Mutations in a minibinder against a bacterial peptidase M15A domain protein

Our target was a bacterial protein containing a peptidase M15A C-terminal domain. The site spanned several strands and the helices and loops around them, offering a mix of aromatic, aliphatic, polar and charged side chains.

Here is the target, which may be one domain of the full protein: MNKNTLIALSVVAAEAVVPLDAKEAASHFTIRELTHSATARRLGIDNTPPPQAVEAMYRLINDVLEPARIQYGSPIYVNSGYRCKALNKAVGGAERSYHLAGRAADLTTGSIEGNRRLYEILCTLPHRELILERGGIWIHVAW

And here is the starting minibinder, 63 residues long: SHNWTEAQKRARLQEMFLAAFRQIRADLGAGESRNSNEFTAALKAFLRAEFPEDFEDVEGLLQ

Predicted structure:
Amino acid sequence: MNKNTLIALSVVAAEAVVPLDAKEAASHFTIRELTHSATARRLGIDNTPPPQAVEAMYRLINDVLEPARIQYGSPIYVNSGYRCKALNKAVGGAERSYHLAGRAADLTTGSIEGNRRLYEILCTLPHRELILERGGIWIHVAW
Amino acid sequence: SHNWTEAQKRARLQEMFLAAFRQIRADLGAGESRNSNEFTAALKAFLRAEFPEDFEDVEGLLQ
Repeated sequence: MNKNTLIALSVVAAEAVVPLDAKEAASHFTIRELTHSATARRLGIDNTPPPQAVEAMYRLINDVLEPARIQYGSPIYVNSGYRCKALNKAVGGAERSYHLAGRAADLTTGSIEGNRRLYEILCTLPHRELILERGGIWIHVAW
Repeated sequence: SHNWTEAQKRARLQEMFLAAFRQIRADLGAGESRNSNEFTAALKAFLRAEFPEDFEDVEGLLQ
């Protein structure tokens, strides 16, 4: 690796460190966050994920959400993550939704421009589904 | 309603969404709506109420 490449990597690492300093507030994609549902609570639905969905959610976090958060550099909000069958039906989700497997999340940054920028970042990360939804107010991503 | 291009509609939607998001998030809480259709419906209701003159021009983008 030549000196200019090493310097460029150091600059990228410095930028990552700066987002990493904010990342303690922003590095908290957790299984609980991805399974939290006001709808499930309201309807008395137990949205506890089975072990295989938990494993899928860790892969989603590690391979997709956390790298995207680091590159984006600002908070990413989770509208929806894991949905058990009852919850998925209650919210009108597709019968074969990746949310049922813990492989999907619906995300927003709170702005159309932010969502478009996040979408471009997600294009470079592992995904089987990536959709900028409803004029850009949220993003669906699945691995 | 206005005679906007698609780019002008998207730019206006971006402004309206930015203005709306803090209020919608405070009302629903981050992650409190586990239904993206409910999130979209809440946004439409807010935009219709707060920006009635412009909402008709951007509503089609939210389909």

Every structure and binding outcome here was predicted computationally, and none was measured. Each mutant was made from the running best and compared with it. At first that meant the starting design, which could not be placed on the target with confidence.

1. With Arg25 to Lys and Leu61 to Phe, the binder's predicted binding dropped. These positions lay in its first and third helices. Neither design had a reliable pose, so contacts could not explain the decline, and neither mutation could be blamed alone.

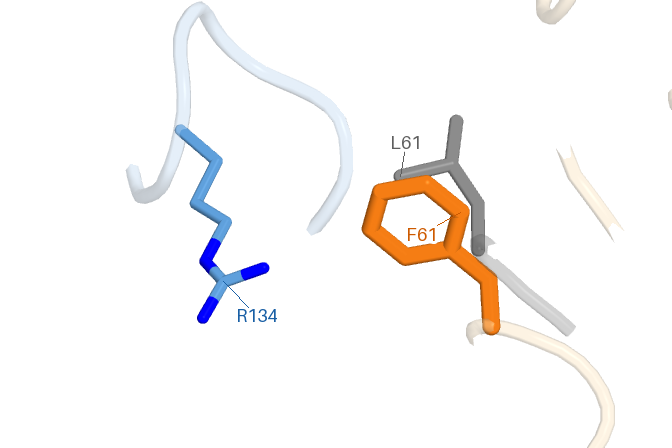
Leu61 to Phe near target Arg134, with the old side chain in gray, the new one in orange and the target in blue. The close-ups each come from a single predicted structure, whose polar contacts are dashed; the description keeps to bonds found in a majority of the models.

2. For the binder carrying Leu18 to Ala and Glu38 to Arg, modelled association was disfavored relative to the running best. One mutation shortened a hydrophobic side chain in the first helix, and the other reversed a charge in the second. Placement remained uncertain, leaving no contacts to interpret.

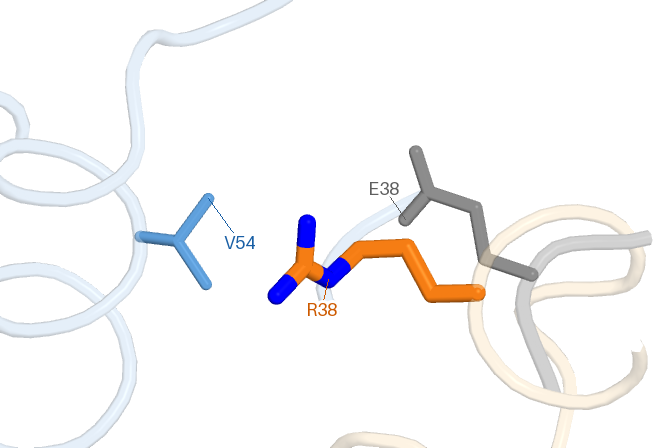
Glu38 to Arg, with the two binders superimposed and target Val54 shown.

3. Binder Asn35 was changed to Glu, and the predicted outcome was a decline. This put a negative charge in a loop, but again there was no trustworthy pose to explain the effect. The starting design remained the running best.

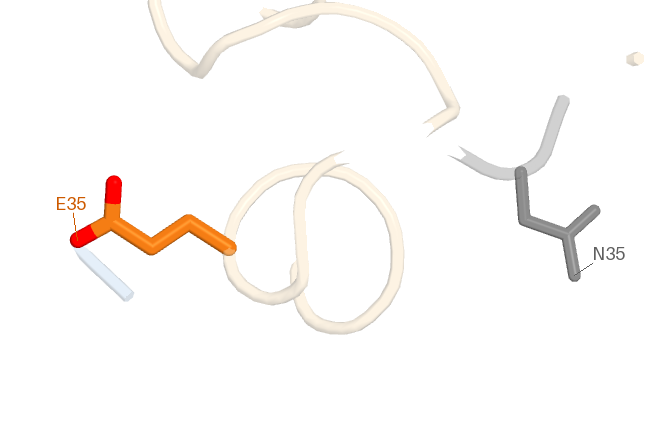
Asn35 to Glu, with no target residue near enough to be drawn.

4. When the binder underwent Gln14 to Asn and Thr40 to Leu, its complex was predicted to form far more readily. Now there was a well-defined pose. Asn14, in the first helix, lay against target Ile112 and Glu113 and hydrogen-bonded to their backbone. Leu40, in the second helix, rested on target Arg134 and Trp138. Plausibly the shorter amide had a suitable reach for that backbone, while leucine offered more nonpolar surface than threonine. The credit could not be divided, and both mutations were carried forward.

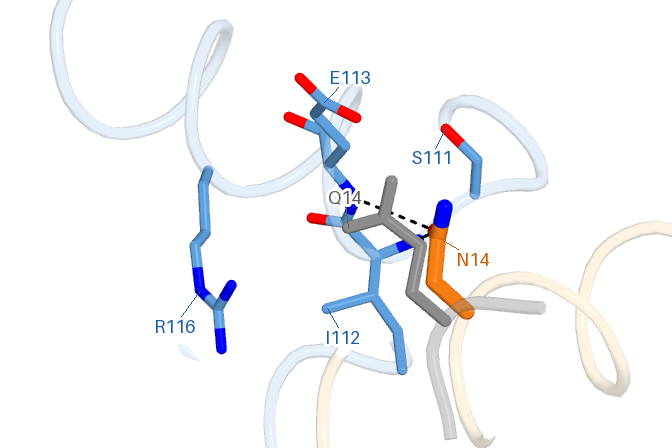
Gln14 to Asn beside target Ser111, Ile112, Glu113 and Arg116.

5. Given Phe21 to His in the binder's first helix, computed binding dropped. The phenylalanine had touched target Tyr77, Thr108 and Gly110, and histidine kept Tyr77 and Gly110 but lost Thr108. A smaller, more polar ring may have covered this patch less well, at least in this version of the binder. Phe21 stayed.

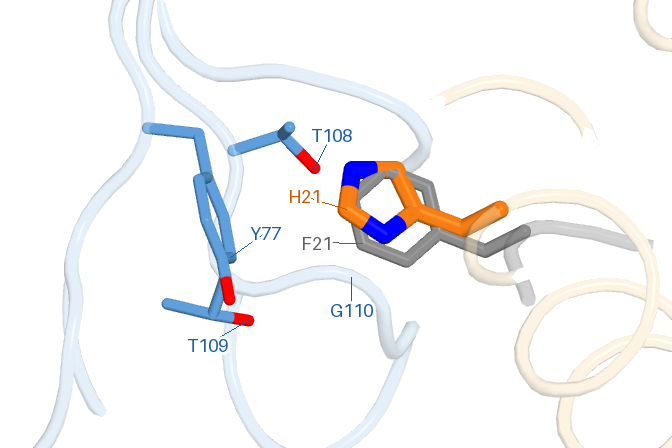
Phe21 to His among target Tyr77, Thr108, Thr109 and Gly110.

6. For the binder carrying Arg25 to Phe and Asn35 to Gly, predicted association was strongly disfavored. Arg25 had leaned on target Tyr77, while Asn35 had hydrogen-bonded to target Thr39 and touched Val91. The mutant could not be placed reliably. Glycine removed the amide and may have loosened the loop, but either mutation could have been responsible, and neither was kept.

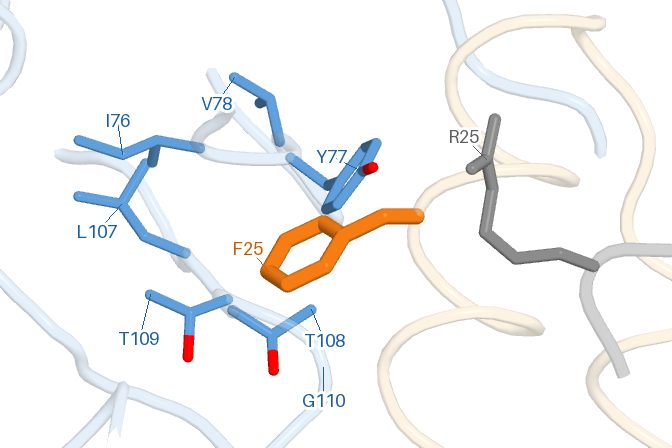
Arg25 to Phe in an overlay, with target residues including Tyr77, Val78 and Thr108.

7. Binder Phe21 was changed to Val, and the modelled outcome was a steep decline. Where the ring had lain across target Tyr77, Thr108 and Gly110, the mutant had no dependable pose. So hydrophobicity alone seemed insufficient here. Valine probably lacked the reach and flat face of an aromatic ring, and it was set aside.

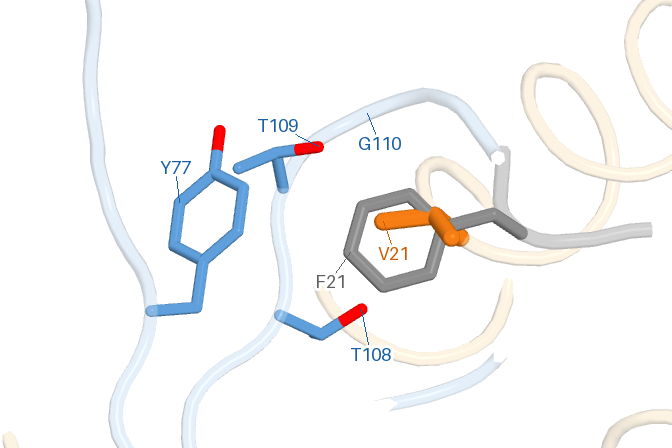
Phe21 to Val among target Tyr77, Thr108, Thr109 and Gly110.

8. When the binder underwent Leu18 to Ile, its complex was expected to form more readily. Both side chains sat against target Ser111 from the first helix, so the contacts did not explain the gain. Branching closer to the backbone may have suited the local shape. Ile18 joined Asn14 and Leu40 in the running best.

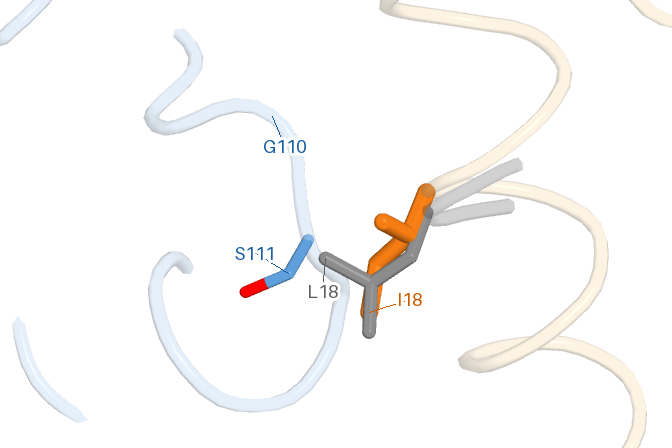
Leu18 to Ile next to target Gly110 and Ser111.

9. With Leu40 to Val in the binder's second helix, predicted binding fell. In the running best, Leu40 now touched only target Arg134, whereas valine touched both Arg134 and Trp138. Notice that an added contact did not make a better design. One possible reason was valine's lower preference for helices, a trait it shares with the original threonine. Leu40 was retained.

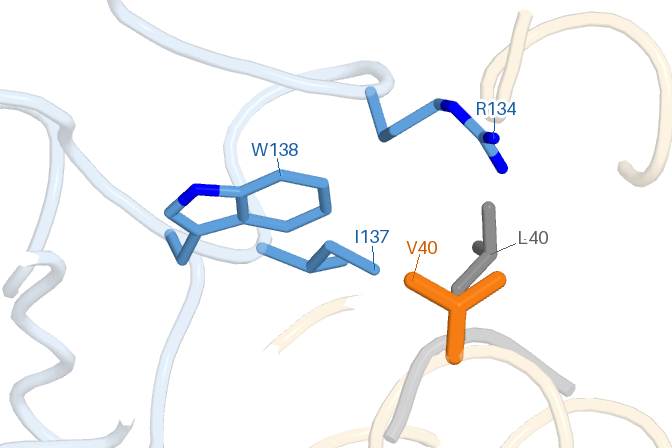
Leu40 to Val near target Arg134, Ile137 and Trp138.

10. For the binder carrying Phe21 to His, this time alongside Ile18, computed association was about on par with the running best. Histidine again kept target Tyr77 and Gly110 and lost Thr108, so that loss could not by itself explain the earlier decline. Taken with valine, this suggested that a ring mattered most, and that the cost of a polar one depended on the surrounding sequence. The running best kept Phe21.

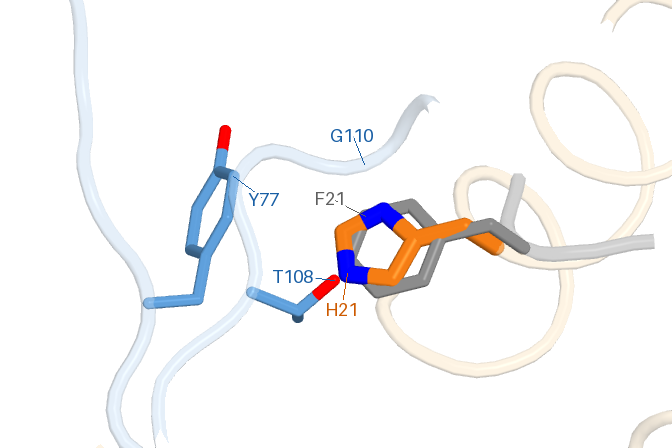
Phe21 to His with target Tyr77, Thr108 and Gly110.

11. Binder Asn35 was changed to Leu, and the predicted outcome was a large decline. From its loop, asparagine had hydrogen-bonded to target Thr39 and rested against Val91, but with leucine the binder's position became uncertain. Leucine is similar in size, yet its side chain cannot hydrogen-bond. A small neutral amide therefore seemed preferred, which also fitted the mutants containing glutamate and glycine here.

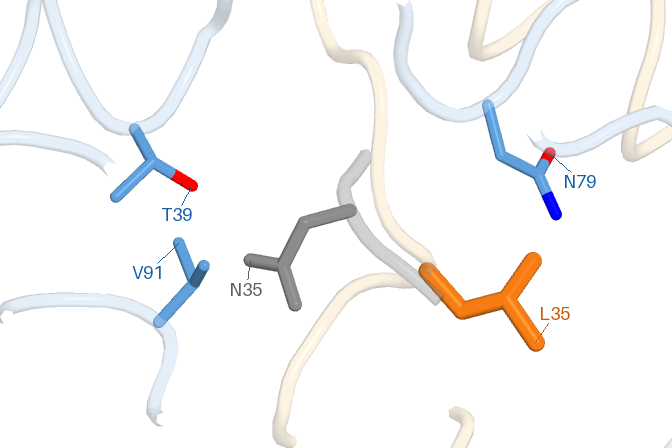
Asn35 to Leu in an overlay, with target Thr39, Asn79 and Val91.

12. When the binder underwent Asn14 to Ala, its complex was predicted to form far less readily. A methyl group could not supply asparagine's hydrogen bonding to the backbone of target Ile112 and Glu113, and no convincing pose emerged. Changing this position alone indicated that Asn14 mattered in its own right, and it stayed.

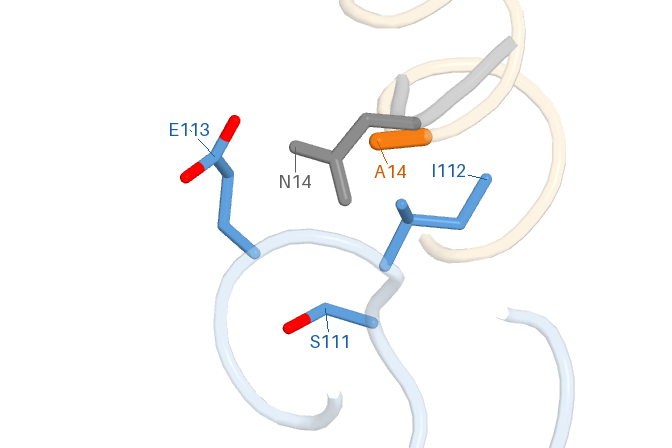
Asn14 to Ala in an overlay, with target Ser111, Ile112 and Glu113.

13. Given Asn14 to Phe, the binder's modelled binding dropped sharply. A bulky ring replaced the amide that had engaged target Ile112 and Glu113, and the pose was again unresolved. Since small and large nonpolar side chains both fared badly, the missing hydrogen bonding was the likeliest common cause, perhaps compounded here by crowding.

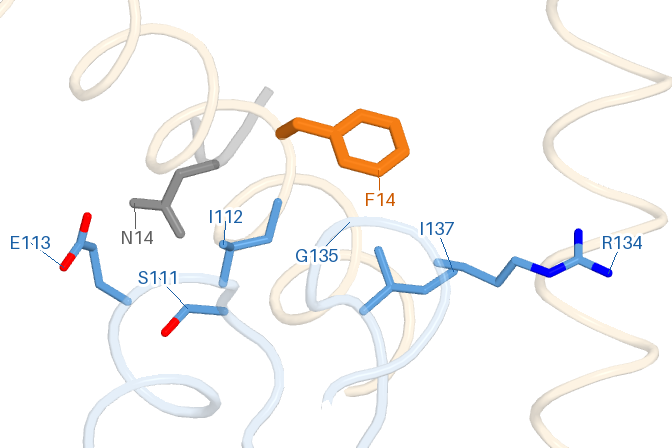
Asn14 to Phe in an overlay, with target residues including Ile112, Glu113, Arg134 and Ile137.

14. For the binder carrying Leu13 to Lys, predicted association was heavily disfavored. Leu13, in the first helix, had made a hydrophobic contact with target Ile112, and the mutant had no clear placement. Lysine would presumably have had to shed water from its charge to sit against that nonpolar side chain. Leu13 remained.

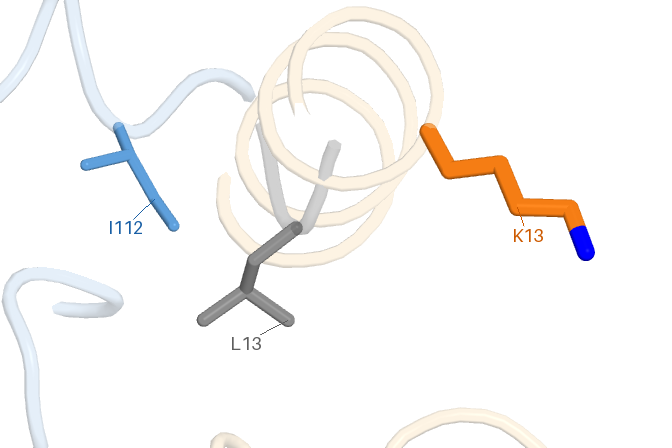
Leu13 to Lys in an overlay, with target Ile112.

15. Binder Leu62 was changed to Arg, and the computed outcome was a severe decline. Although nearly at the end of the chain, this third-helix leucine had nestled against target Ile137. With arginine, the complex could not be modelled confidently. The likely reason was again a charge facing a hydrophobic surface, and the running best was unchanged.

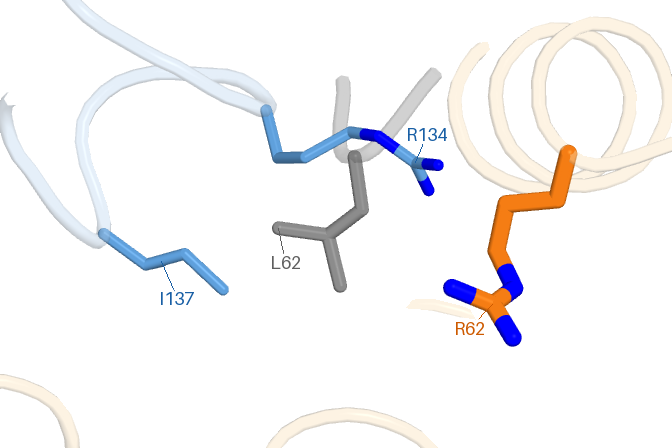
Leu62 to Arg in an overlay, with target Arg134 and Ile137.

16. When the binder underwent Arg34 to Ile, its complex was predicted to form more readily. This loop position only grazed target Asn79, both before and after. Elsewhere, a backbone hydrogen bond between binder Leu61 and target Gly135 was lost, so the contacts did not account for the improvement. Isoleucine may have restrained the loop, or removing a positive charge may have suited a site bearing several arginines. The mutation was kept.

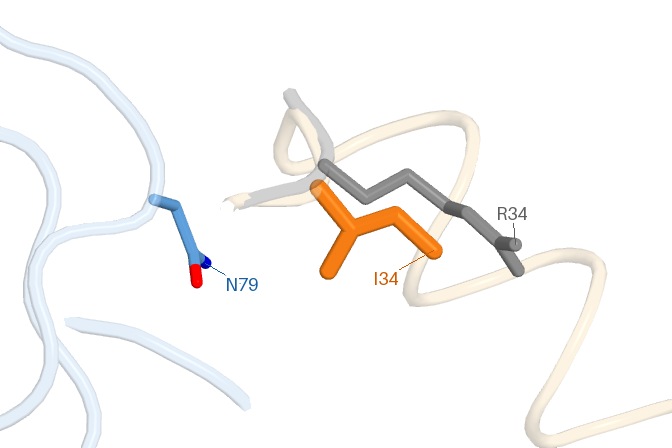
Arg34 to Ile beside target Asn79.

The best design overall thus carried Gln14 to Asn, Leu18 to Ile, Arg34 to Ile and Thr40 to Leu. Its predicted binding was far better than that of the start, and its interface was modelled with confidence.

Here is its sequence: SHNWTEAQKRARLNEMFIAAFRQIRADLGAGESINSNEFLAALKAFLRAEFPEDFEDVEGLLQ

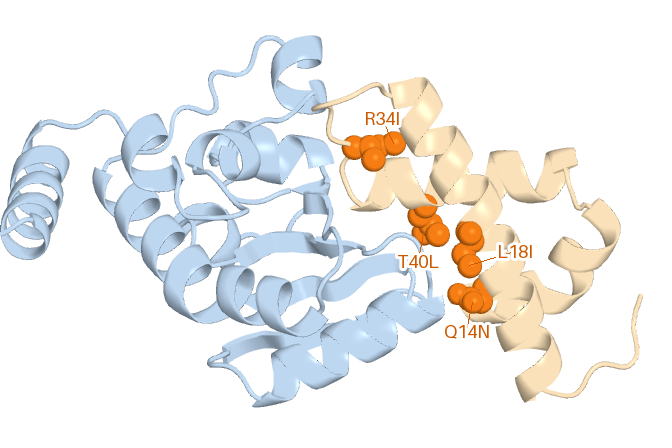
The whole final complex, with the target in pale blue, the binder in pale orange and the side chains that differ from the start as orange spheres.

So what did this target want from a binder? Along the binder's first helix, the predictions favored a short amide, Asn14, facing the backbone of target Ile112 and Glu113, with hydrophobic residues around it: Leu13 on target Ile112 and Ile18 on target Ser111. They favored an aromatic ring at binder position 21 against target Tyr77, with phenylalanine more dependable than histidine. In the binder's loop they favored isoleucine at 34 and asparagine at 35, although in the final model Asn35 retained only its contact with target Val91. Farther along, they favored Leu40 against target Arg134 and Leu62 against target Ile137.

Other contacts in the final model were never tested individually. Binder Phe17, Phe39 and Leu43 also gathered around target Ile137, and binder Ser36 hydrogen-bonded to target Asn79, Asp106 and Trp138. Binder Glu32 and Glu38 formed salt bridges with target Arg41 and Arg42, respectively.

As for what to avoid in the binder, the predictions went against positive charges at 13 and 62, nonpolar replacements for the asparagines at 14 and 35, and valine in place of the ring at 21 or the leucine at 40.